Fitting a nanobody to mosquito acylphosphatase

A tryptophan sits on one helix of mosquito acylphosphatase, flanked in sequence by a glutamate and, a little farther off, lysines. That helix, a neighbouring one and the loops at their ends form the site for the nanobody followed here.

The target sequence: MGVQDVQDHVPVQCDFEIFGQVQGCGFTKHCRDNCIALGIKGWVKNSKQGTIMGKMQGAKADVNKMVEWLSKTGSPGCKIDKAEFTNWGTLSRFAFTDFAIRF

The starting nanobody: QVQLVESGGGLVQAGASLRLSCAASGSISSVRINAIGWYRQAPGKQRELVAAINITLGTINYADSVKGRFTISRDRAKNMVYLQMNSLKPEDTAVYYCNFLYVGPYPLDNSWGQGTQVTVSS

Residues are numbered straight along each chain, without an antibody numbering scheme. All structures are computed, and every outcome comes from comparing predicted interfaces, with nothing measured.

At the start, the nanobody's CDR3 loop lies against the helix bearing the target's W69, while its framework and CDR2 meet the stretch around the target's A37. Each variant makes two swaps in the current lead, which is initially this design.

Do N61Y and P105Q bring a gain, a loss or no change in predicted binding? A large loss. The binder's N61, in CDR2, hydrogen-bonds to the backbone of the target's A37 and rests against G39. P105, in CDR3, touches the target's E68 and makes a backbone hydrogen bond to T73. After the swaps, no reliable pose emerges. Tyrosine may be too long for that close backbone approach, or glutamine may loosen the loop.

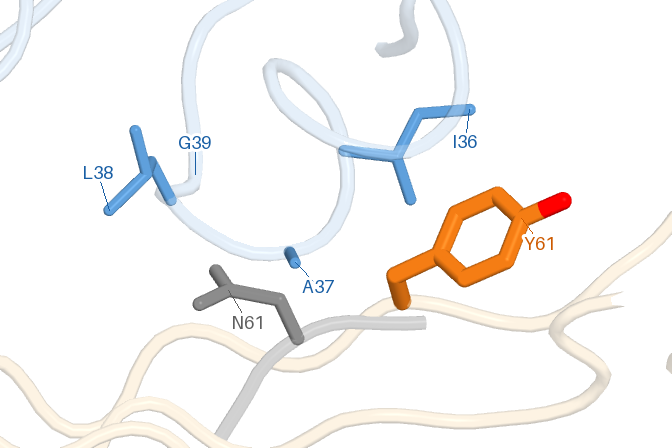
N61Y near the target's I36 to G39, with the old side chain gray, the new one orange and target residues blue. Throughout, dashed lines are the polar contacts of just the one model drawn; a bond that most other predictions lack is treated as absent in the text.

Would a variant with N34M and L101M be predicted to bind better or worse than the current lead? Better, and it takes over. In CDR1, the binder's N34 only grazes the target's K65, whereas methionine packs against it. In CDR3, M101 trades leucine's contact with the target's A37 for the target's N34 and L38. Flexible, nonpolar methionines plausibly suit leucine and the hydrocarbon stem of lysine. The pose also shifts: the binder's E48 loses its salt bridge to the target's R32, while the binder's L57 gains contacts at H9 and D62.

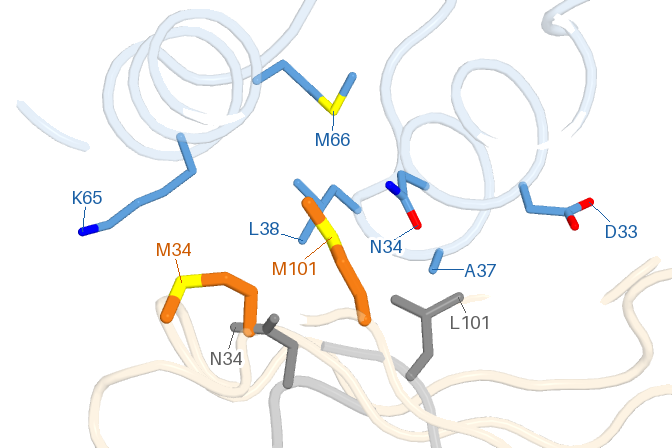
L101M and N34M with the target's N34, A37, L38 and K65.

Is it true that T56Y and P105W leave predicted binding unaffected? No, it drops. In CDR2, T56 only skims the target's A61, D62 and K65, while tyrosine packs against Q4, D8 and A61 and hydrogen-bonds to D8 and the Q4 backbone. W105, like the proline, hardly reaches the target. Meanwhile the binder's V103 loses the target's W69, and its D64 approaches the like-charged target residue D98. Those costs may outweigh the new contacts.

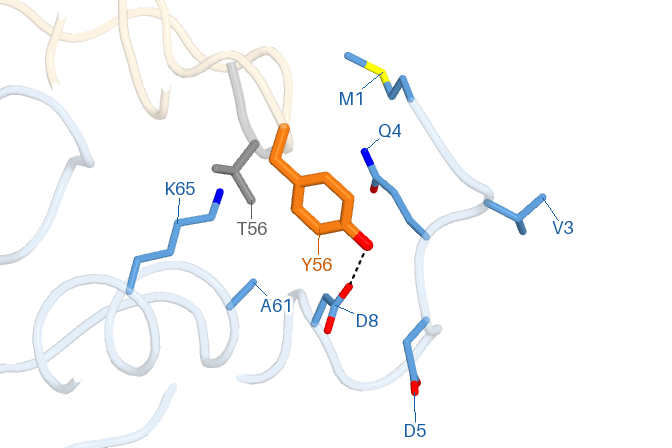
T56Y with the target's Q4, D8, A61 and K65.

Gain, loss or no change from V103I and P107R? A large predicted loss, with no convincing complex. In the current lead's CDR3, V103 nestles against the target's E68 and W69, and P107 lies on the loop formed by T73, S75 and P76. Isoleucine adds just one carbon, whereas arginine replaces a compact ring with a long charged chain. Either could disturb a snug fit.

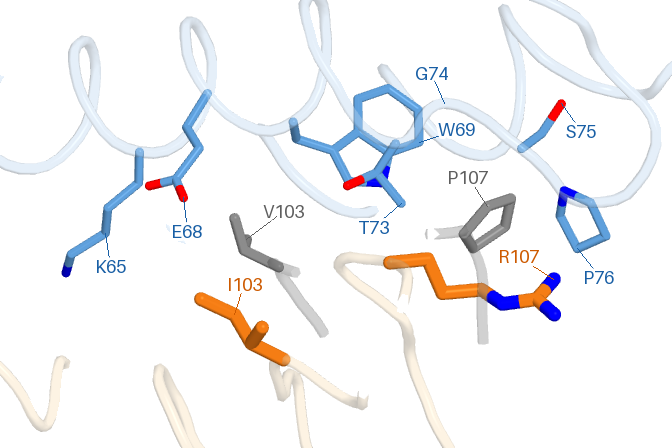
P107R and V103I with the target's E68, W69, T73, S75 and P76.

Would V103K with P107I bind better or worse? Far worse in the prediction, which finds no dependable pose. Lysine might in principle pair with the target's E68, but it brings charge to where valine covers W69. Isoleucine keeps position 107 nonpolar but lacks the ring that restrains the backbone beside the target's loop.

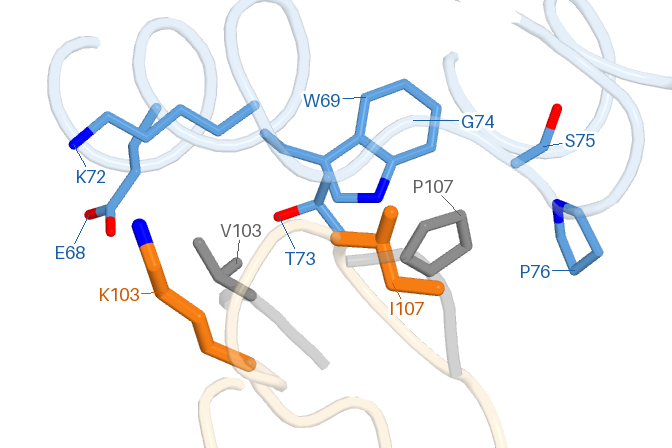
V103K and P107I laid onto the earlier design's pose, near the target's E68, W69, T73 and P76.

Is expected binding indifferent to A35Y and P107D? No, it falls sharply, and the binder has no clear placement. A35, in CDR1, just brushes the target's A37 and L38, and there may be no room for a tyrosine. Aspartate puts a negative charge where proline meets the target's uncharged T73, S75 and P76.

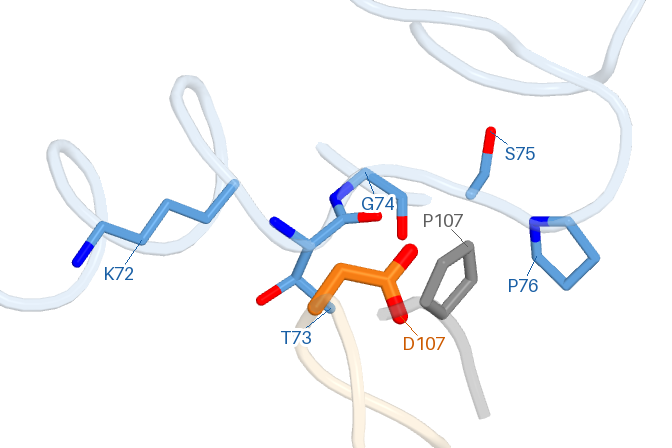
P107D laid onto the earlier design's pose, beside the target's K72 to P76.

Do Y102F and V103A give a gain, a loss or no change? A large computed loss, leaving no trustworthy pose. The binder's Y102 leans on the target's T73, and phenylalanine removes only its hydroxyl. Alanine shortens the side chain that reaches the target's E68 and W69. Lost packing there is a reasonable suspect, though the hydroxyl could matter too.

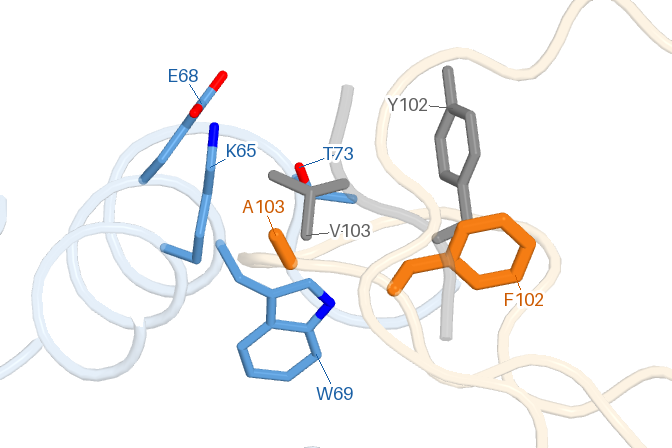
V103A and Y102F laid onto the earlier design's pose, near the target's E68, W69 and T73.

Would L57R with Y106F be expected to bind better or worse? Better, so both swaps are carried forward. In CDR2, L57 rests against the target's H9, A61 and D62. Arginine hydrogen-bonds to H9 and forms a salt bridge with D62, giving these polar residues partners that leucine cannot supply. Position 106 remains at the fringe, near the target's T73, and the binder's Y39 picks up the target's D33. Arginine looks the likelier cause, although it is not tested alone.

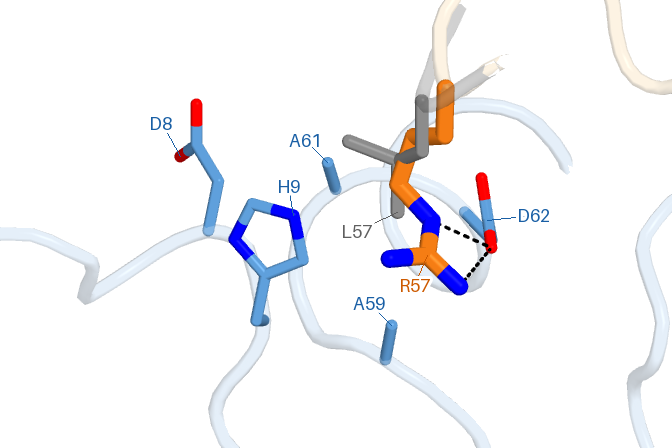
L57R with the target's H9, A61 and D62.

Is it true that N54S and P107E make no difference to modelled binding? No, it drops steeply, and no firm pose remains. The binder's N54, in CDR2, packs against the target's L38 and hydrogen-bonds to D62, and serine may be too short to do both. Glutamate again replaces proline with a flexible, charged residue beside the target's T73 to P76 loop.

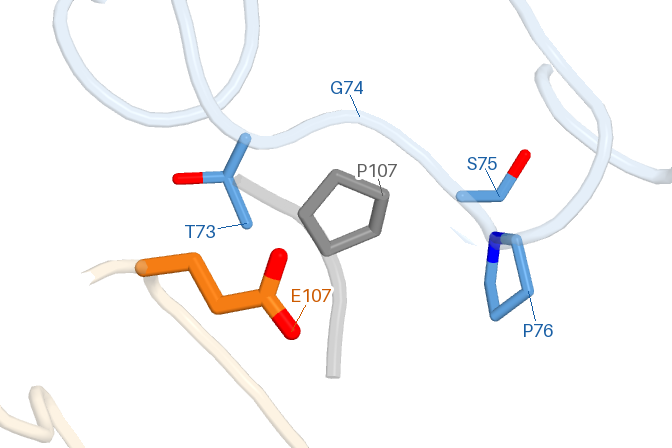
P107E laid onto the earlier design's pose, beside the target's T73 to P76.

Gain, loss or no change from T56G and I60T? A predicted gain, making this the current lead. Neither CDR2 position holds a steady contact before or after, so local contacts do not explain it. Elsewhere, the binder's M34 gains the target's N34 and L38, and the binder's N61 moves its hydrogen bond from the backbone of A37 to that of I36. The binder's Y39 and L49 let go of D33 and A37, respectively. Perhaps a reshaped CDR2 lets the nanobody settle differently.

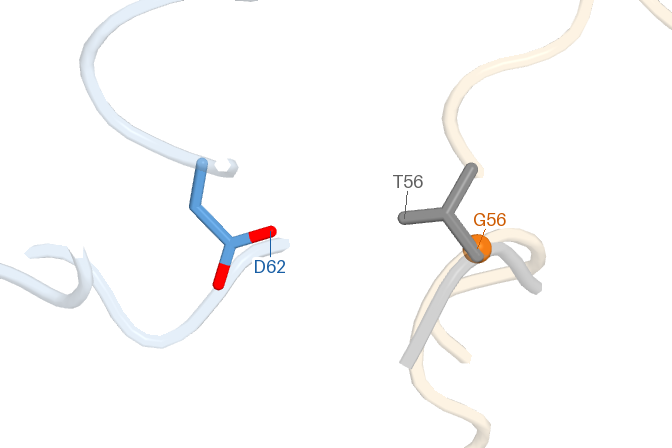
T56G with the target's D62.

Would R57Y with L108F bind better or worse than the current lead? Far worse, by prediction. Tyrosine lies against the target's D8, H9 and A61 but gives up arginine's hydrogen bond to H9 and salt bridge with D62. In CDR3, F108 only grazes the target's P76, as leucine does. The binder's M34 also slips off the target's N34 and L38. A neutral ring seems a poor substitute for a positive charge beside aspartate.

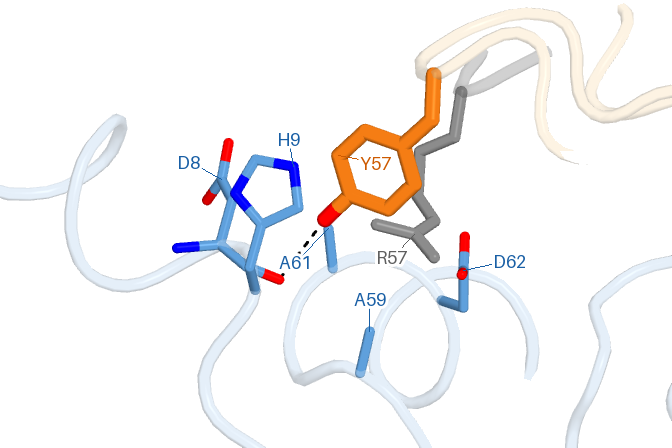
R57Y with the target's D8, H9, A61 and D62.

Do A35R and P107S leave computed binding as it is? No, it falls a long way, with no credible pose. Arginine is a bulky, charged replacement for an alanine that sits just off the target's A37. Serine is small and neutral but gives up the proline that now rests on T73. If position 107 is responsible, the missing ring would explain it better than size or charge.

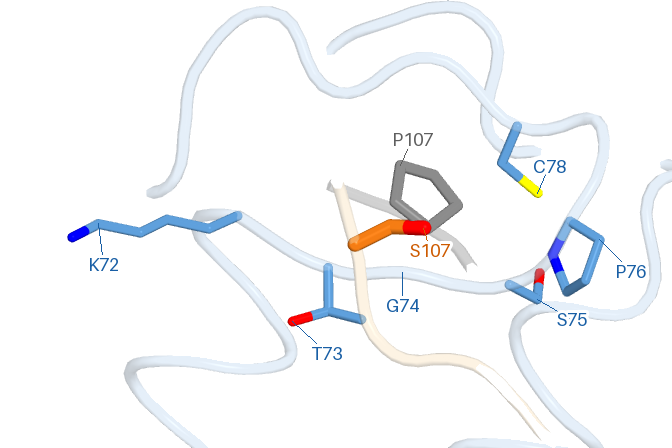
P107S laid onto the earlier design's pose, near the target's T73, S75 and P76.

Do R57H and Y102G produce a gain, a loss or no change? A large predicted loss, and the complex no longer resolves. Histidine is shorter than arginine and mostly neutral, so it is unlikely to preserve the salt bridge with the target's D62. Glycine removes the ring that touches the target's T73 and makes CDR3 more flexible.

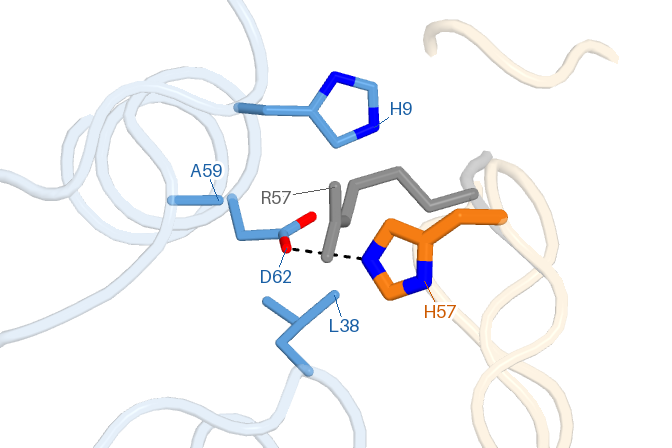
R57H with the target's H9, L38, A59 and D62.

Would P105S with L108Y be predicted to bind better or worse? Worse. Position 105 goes from brushing the target's K72 to brushing T73, and position 108 stays barely within reach of P76. Farther away, the binder's Q46 and L49 gain the target's K29 and A37, but its M34 loses the target's N34 and L38. The cost may lie in how the nanobody is seated, since the swapped residues touch so little.

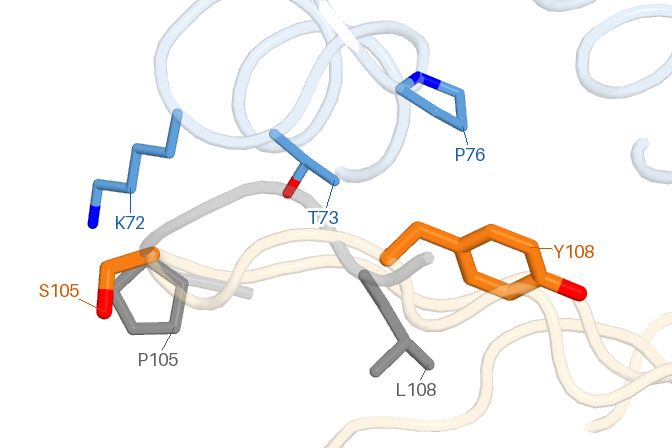
L108Y and P105S with the target's K72, T73 and P76.

Is it true that A52M and P107I leave expected binding unchanged? No, it drops heavily, without a settled pose. The binder's A52, in CDR2, meets the target's A37, and two touching alanines probably leave little space for methionine. Isoleucine again displaces the proline at the target's T73, so either swap could be responsible.

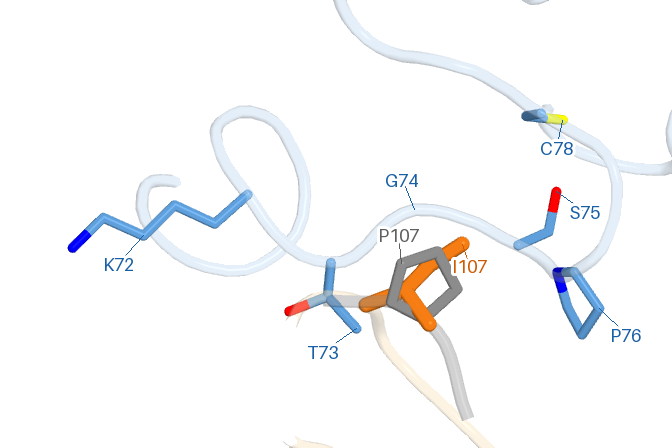
P107I laid onto the earlier design's pose, near the target's T73, S75 and P76.

Gain, loss or no change from M34R and A52Y? A large modelled loss, with no convincing placement. The binder's M34 spans the target's N34, L38 and K65, and arginine would bring a positive charge close to that lysine. Tyrosine at 52 may crowd the target's A37.

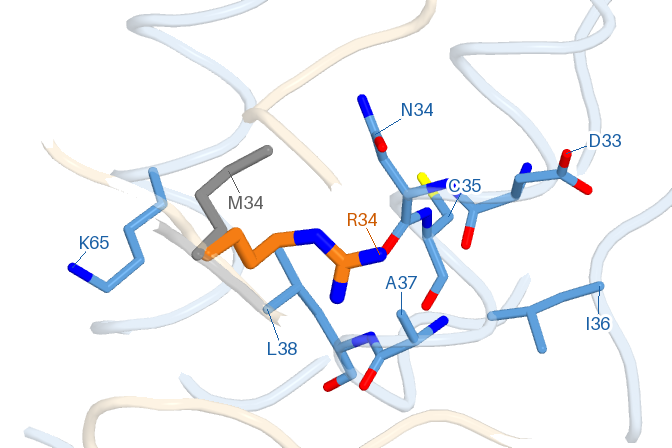
M34R laid onto the earlier design's pose, near the target's N34, L38 and K65.

The best design overall carries N34M, T56G, L57R, I60T, L101M and Y106F. Its interface is confidently modelled, and it is predicted to bind far better than the starting nanobody.

Its sequence: QVQLVESGGGLVQAGASLRLSCAASGSISSVRIMAIGWYRQAPGKQRELVAAINIGRGTTNYADSVKGRFTISRDRAKNMVYLQMNSLKPEDTAVYYCNFMYVGPFPLDNSWGQGTQVTVSS

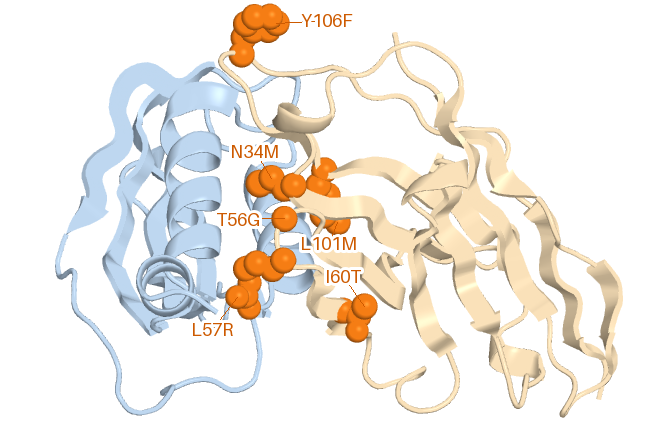
The final complex, with the target pale blue, the binder pale orange and side chains that differ from the start as orange spheres.

For this target, the predictions favor flexible nonpolar side chains over the helix running from D33 to L38, supplied by the binder's M34 and M101, with a small A52 facing A37 and L49 against D33 and I36. They favor polar partners around the edge: the binder's R57 and N54 for the target's D62, R57 also for H9, N61 for the I36 backbone, and R32 for E68. In CDR3, they favor a compact V103 against the target's E68 and W69, with Y102, the G104 backbone and P107 gathered around T73.

Since the swaps come in pairs, the cautions are inferences. The predictions argue against replacing the binder's V103 or P107, adding bulk at 35 or 52, and giving up the positive charge at 57. They also show no benefit from large aromatic side chains at 56, 105 or 108, even where these add contacts.